Designing a minibinder against a corrinoid adenosyltransferase

The binder covers a mostly helical surface, bordered by loops and a short stretch of strand, on the corrinoid adenosyltransferase of Candidatus Gottesmanbacteria. This surface mixes charged side chains with exposed nonpolar ones. Every structure and binding effect described here is computed rather than measured.

The target sequence is: MKKAVKNATAVAIPNVDNMPSKVKVYTRTGDAGKTSLYGGKRVPKSYLRVEVYGTIDELNSVIGILLSDMGKEDNLANFFKEVQSDLFSIGANLAGDKTDLNLLTGRTAEMEKLIDVMDKELPELKNFILPGGTHLASLAHLARSVCRRAERKVVSLTKTDSRLFAYLNRLSDLLFITARYLNWKNGLKDTLWLKKK

The starting binder, 78 residues long, is: DDEEIDEDEFDYFLEMYDYMDDYFRSELYTRGISYKSPSKLLKLYREFLNLLYDFLDNGYNRRDFLKFKRFYEKHFLN

Co-folded model of the target and the binder:
Amino acid sequence: MKKAVKNATAVAIPNVDNMPSKVKVYTRTGDAGKTSLYGGKRVPKSYLRVEVYGTIDELNSVIGILLSDMGKEDNLANFFKEVQSDLFSIGANLAGDKTDLNLLTGRTAEMEKLIDVMDKELPELKNFILPGGTHLASLAHLARSVCRRAERKVVSLTKTDSRLFAYLNRLSDLLFITARYLNWKNGLKDTLWLKKK
Amino acid sequence: DDEEIDEDEFDYFLEMYDYMDDYFRSELYTRGISYKSPSKLLKLYREFLNLLYDFLDNGYNRRDFLKFKRFYEKHFLN
Repeated sequence: MKKAVKNATAVAIPNVDNMPSKVKVYTRTGDAGKTSLYGGKRVPKSYLRVEVYGTIDELNSVIGILLSDMGKEDNLANFFKEVQSDLFSIGANLAGDKTDLNLLTGRTAEMEKLIDVMDKELPELKNFILPGGTHLASLAHLARSVCRRAERKVVSLTKTDSRLFAYLNRLSDLLFITARYLNWKNGLKDTLWLKKK
Repeated sequence: DDEEIDEDEFDYFLEMYDYMDDYFRSELYTRGISYKSPSKLLKLYREFLNLLYDFLDNGYNRRDFLKFKRFYEKHFLN
């Protein structure tokens, strides 16, 4: 029988007054450690921008897959084609192009309206849901998770545009509701996550 | 204070951001989202987002960091 290594217990959220003045660079997350309060070292800004760009490109590819399986006359599909154009513009901006991001504010507002329309048609949730259902809903959930990863990477950039964050933040909300809506339209209930016990 | 925060403060900001955003998004998804008739929870989330936007747009200065931290302490710590 292999000997299991017991991991350290969960660390409570640190109080600011008790934070150490310095965090060791070599402290690793994991089993024995209380990670240092904030973990790793900072990376060069060029690396972070490349990671964000790559994640945006990945998100756009996943949306492309979603679109390939949606109907041509679908108003929601037409909106996601606009999103693909927006994401390309975001990528160009991150790569150093002076691409104008002014359109993102209007798009963010459009996403809020779409969310409201779909939410009104959906049954109230009282539990967390598992990502899945129809093929299209599962792709929307995948896009949502990639979008949230892009969103969190954007927050890590030391000089970011809040319009960029707001756009990605709302897009992940839209993708969540879209996944639910696609299941609902196909007569499929969302799969609830029920904590055992 | 207009000074940019230090590395430890930025790491703490990221922890606060991750925890609060995850909480808000999870709770909003289970209670429904209406931007036309926003719930008390959605209004609080928008306050969180406005503080975040200020911090991002104003160059990560200490004044905005402290406003963000006070919001965290008020609503997520006792």

Each variant is compared with the parent sequence, meaning the best design so far.

The first variant replaces E to D at position 7 and Y to V at position 17, after which predicted affinity is far lower. In the parent, binder E7 forms a salt bridge with target R42, while binder Y17 hydrogen-bonds to target E151 and rests against V155 and F165. The variant cannot be placed reliably. Both new side chains are shorter, so lost reach is a plausible cause.

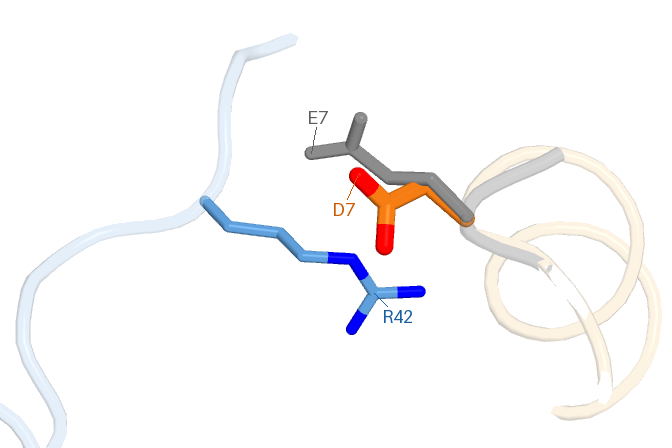
E to D at position 7 near target R42, overlaid on the parent's pose, with the old side chain gray, the new one orange and target residues blue. In every panel, a dashed line is a polar contact in that particular model; only those that persist from model to model count as bonds in the text.

Relative to the parent, R to A at position 46 weakens the predicted association. Alanine cannot keep arginine's salt bridge to target E112. The binder shifts, and its Y35 loses contacts with target E112, I115 and D116, suggesting that the bridge helps seat the loop carrying this tyrosine.

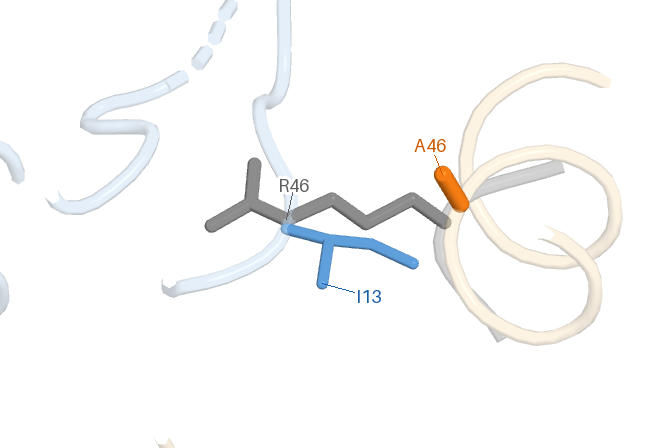
R to A at position 46 with target I13, the parent overlaid on the new pose.

The binder with R to Q at position 25 should bind less avidly than the parent. This first-helix arginine pairs with target E151 and D173 and hydrogen-bonds to S172, despite lying near the target's positive R148. No dependable pose emerges with glutamine, which is polar but neutral, so the charge probably matters.

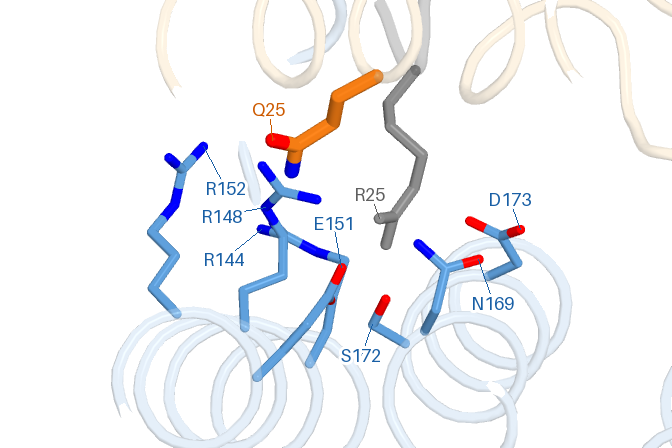
R to Q at position 25, overlaid on the parent's pose, with target R148, E151, S172 and D173.

After Y to W at position 12, R to V at position 25 and D to P at position 57, computed affinity is far lower. Binder Y12 has no stable partner, but valine cannot make R25's salt bridges. Proline removes the D57 side chain, which hydrogen-bonds to target S162, and may distort the second helix. The pose is uncertain, and these effects cannot be separated.

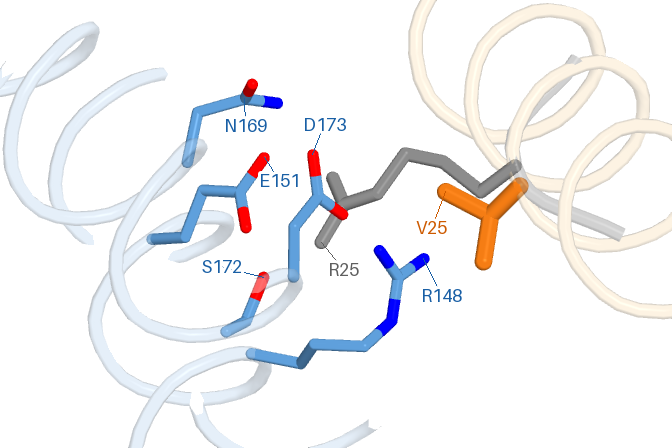
R to V at position 25, overlaid on the parent's pose, with target R148, E151, S172 and D173.

Together, D to T at position 11 and L to V at position 14 weaken the modelled association. Binder D11 only grazes target R42, and threonine finds no lasting partner. Binder L14 sits against target V155, whereas valine merely brushes V155 and S156 in a shifted pose. Looser packing may explain the loss.

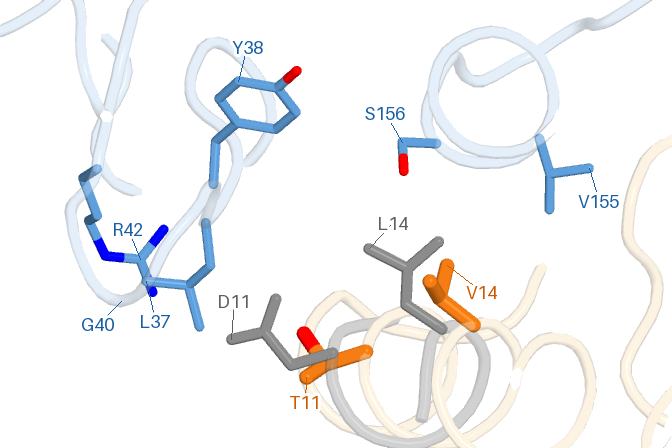
D to T at position 11 and L to V at position 14, with target L37, R42, V155 and S156.

A variant with Y to R at position 19, I to F at position 33 and L to R at position 42 is expected to bind more avidly, and becomes the parent sequence. Binder I33, in a loop, touches target I115. Phenylalanine also reaches target D173, F176 and I177, and its backbone hydrogen-bonds to D119. Neither arginine makes a persistent contact, and the shifted binder loses its touch on target I13 and a hydrogen bond to D116. Fuller packing by the ring is a likely contributor, though it is not tested alone.

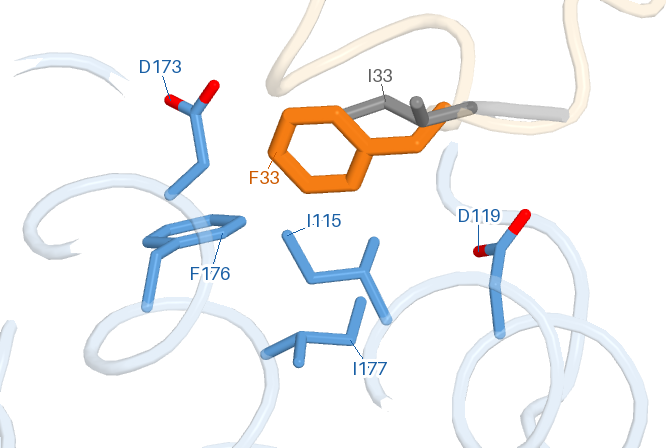
I to F at position 33, with target I115, D119, D173, F176 and I177.

After E to D at position 3 and E to R at position 27, predicted affinity is higher, and both replacements are kept. Position 3 has no stable contact before or after. Position 27, previously free, now skims target F128, and binder L49 gains contact with target F165. These small changes do not clearly explain the gain.

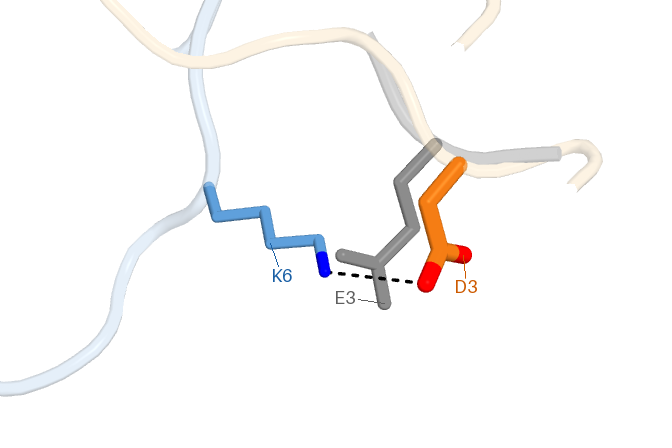
E to D at position 3, with target K6.

Relative to this parent, Y to R at position 17, R to A at position 25 and Y to H at position 45 greatly weaken the predicted association. The original residues bond to target E151, N169, S172 and D173, and the variant has no trustworthy pose. Alanine gives up the salt bridges, while arginine at 17 would put a positive charge where a ring lies against target R152, V155 and F165.

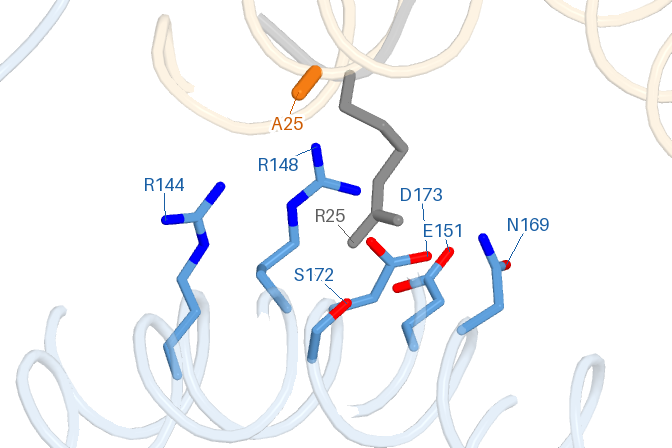
R to A at position 25, overlaid on the parent's pose, with target E151, N169, S172 and D173.

The binder with T to I at position 30 should bind more avidly, and this replacement is carried forward. Both side chains lie against the target loop of K126, N127 and F128, but isoleucine offers more hydrocarbon, which probably suits the phenyl ring. As the pose adjusts, binder K36 regains its backbone hydrogen bond to target D116, while binder D22 loses its salt bridge to target R152.

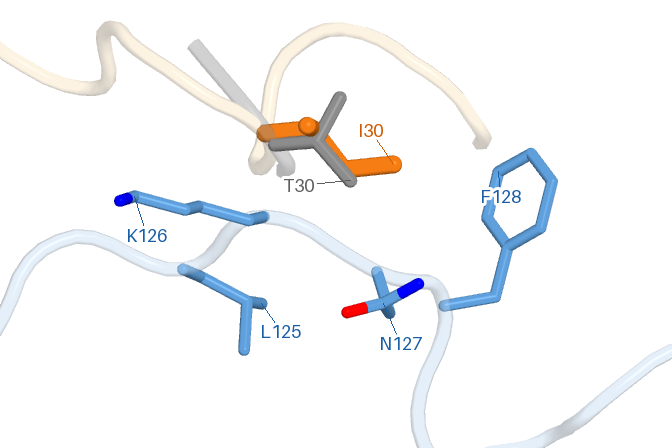
T to I at position 30 with target K126, N127 and F128, the parent overlaid on the new pose.

After E to W at position 7 and L to Y at position 56, modelled affinity is far lower. Tryptophan lies against target L37 and R42 but forfeits glutamate's salt bridge to that arginine. Tyrosine keeps leucine's contact with target F165 and trades T160 for V155. The lost charge pair or a poorly accommodated hydroxyl could be responsible.

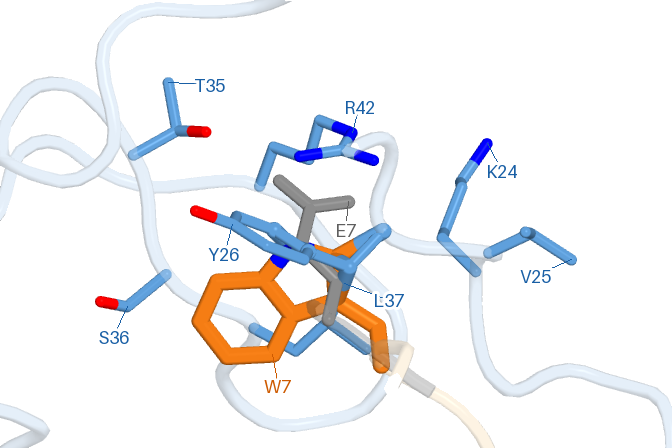
E to W at position 7, with target T35, S36, L37 and R42.

Compared with the parent, D to S at position 21 and Y to D at position 53 sharply weaken the computed association. Serine loses aspartate's salt bridges to target R148 and R152, although binder D22 picks up both partners. At position 53, aspartate still touches target S162 but gives up tyrosine's cover of F165 and A166, nonpolar residues that probably suit a carboxylate poorly.

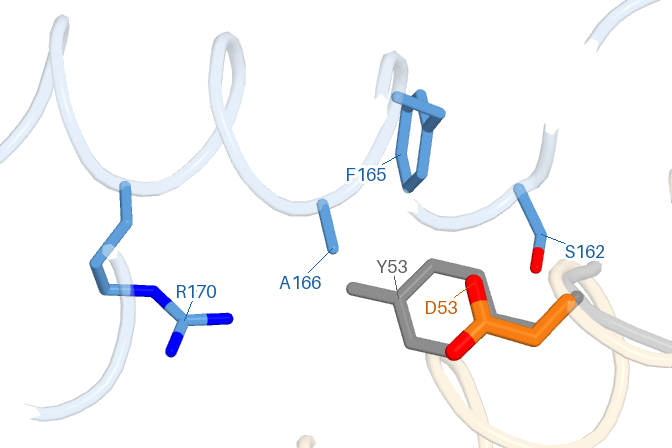
Y to D at position 53, with target S162, F165, A166 and R170.

With R to E at position 19, R to E at position 27 and F to I at position 33, the binder is expected to bind less avidly. Position 19 gains only glancing contact with the target's N-terminus, and position 27 loses its light touch on target N7 and F128. Isoleucine meets the same target residues as the parent's phenylalanine, so the contacts explain little, though it may fill the space less fully.

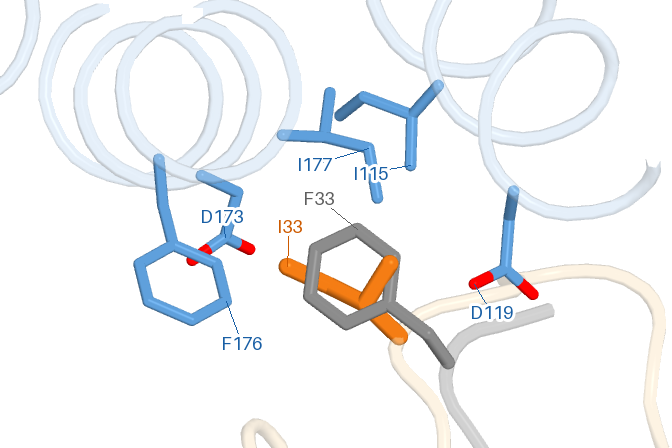
F to I at position 33, with target I115, D119, D173, F176 and I177.

After L to I at position 28 and L to F at position 56, predicted affinity is higher, and this variant becomes the parent. Position 28, formerly out of contact, just reaches target D173. Phenylalanine retains target T160 and F165 and adds V155 and S162. The pose shifts, also taking binder D57 away from the like-charged target D161. A ring without a hydroxyl may suit this patch, but neither aromatic replacement at 56 is tested alone.

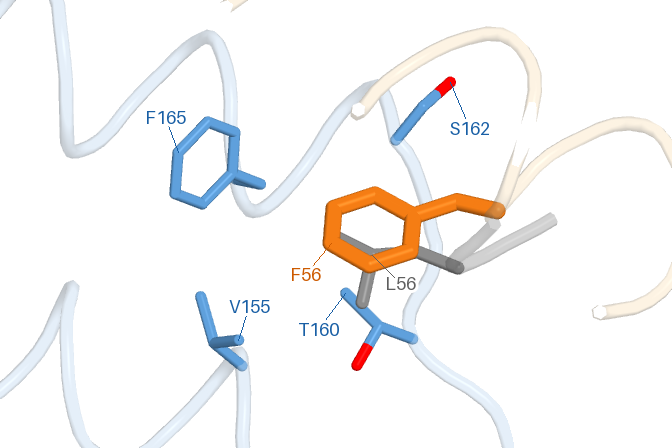
L to F at position 56, with target V155, T160, S162 and F165.

Relative to that parent, Y to W at position 23, S to Y at position 26 and I to W at position 30 greatly weaken the predicted association. Position 23 loses a faint contact with target A4. Binder Y26 presses on target F128, which serine only grazes, and binder W30 leaves target K126 and N127 for I129, P131 and R144, adding a backbone hydrogen bond to F128. Binder R31, however, loses its backbone hydrogen bond to target L125. The added bulk may push the loop out of a better position.

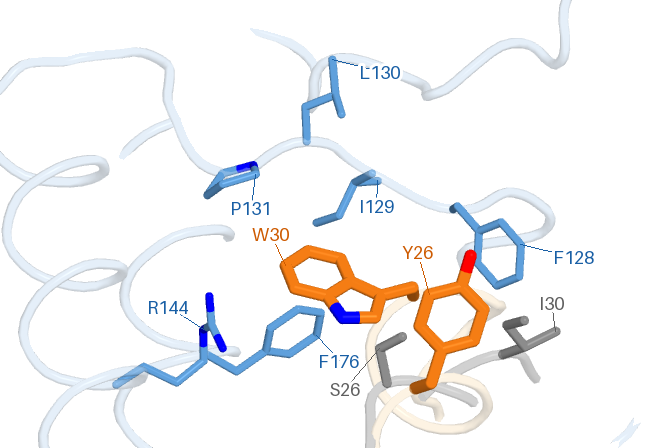
I to W at position 30 and S to Y at position 26 with target F128, I129, P131 and R144, the parent overlaid on the new pose.

The binder with D to R at position 8, D to W at position 11 and Y to F at position 53 should bind far less avidly. Position 8 makes no regular contact either way. In this parent, binder D11 forms a salt bridge with target R42, which tryptophan loses while still touching L37. Phenylalanine at 53 keeps target F165 and A166 but loses S162. Either loss could contribute.

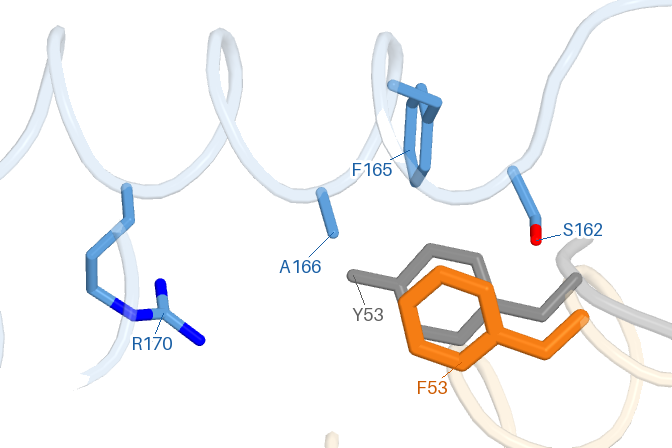
Y to F at position 53, with target S162, F165, A166 and R170.

The best design overall carries D3, R19, R27, I28, I30, F33, R42 and F56. It is predicted to bind far better than the starting binder, through a confidently modelled interface.

Its sequence is: DDDEIDEDEFDYFLEMYDRMDDYFRSRIYIRGFSYKSPSKLRKLYREFLNLLYDFFDNGYNRRDFLKFKRFYEKHFLN

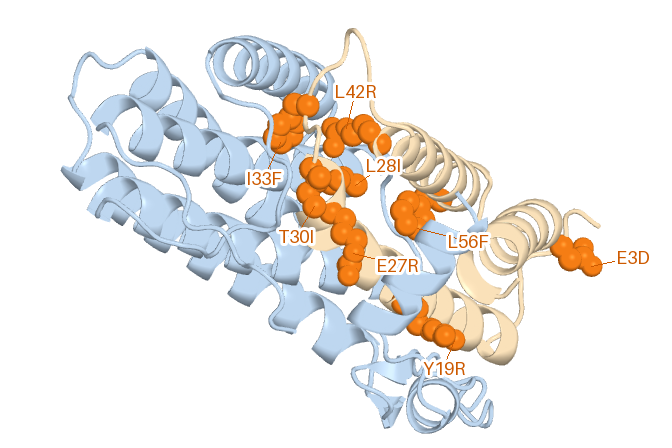
The final complex, with the target pale blue, the binder pale orange and side chains that differ from the start as orange spheres.

The predictions favor a binder that covers the target's nonpolar patches with well-fitted side chains. Aromatic residues at binder positions 17, 53 and 56 gather around target F165, with 17 and 56 also reaching V155. Phenylalanine at 33 covers target I115, F176 and I177. Isoleucine at 30, the only gain isolated by a single replacement, lies against target F128.

They also favor complementary charges, with binder aspartates at 18 and 21 facing the target's R148 and R152 patch and another at 11 facing target R42. Arginines at binder positions 25 and 46 are favored in the starting design, although neither has a steady contact in the final model, where binder R42 pairs with target D173. The changes to avoid, judging mostly from combined replacements, are removing salt-bridging charges, shortening side chains that cover target V155 and F165, and crowding large rings around target F128.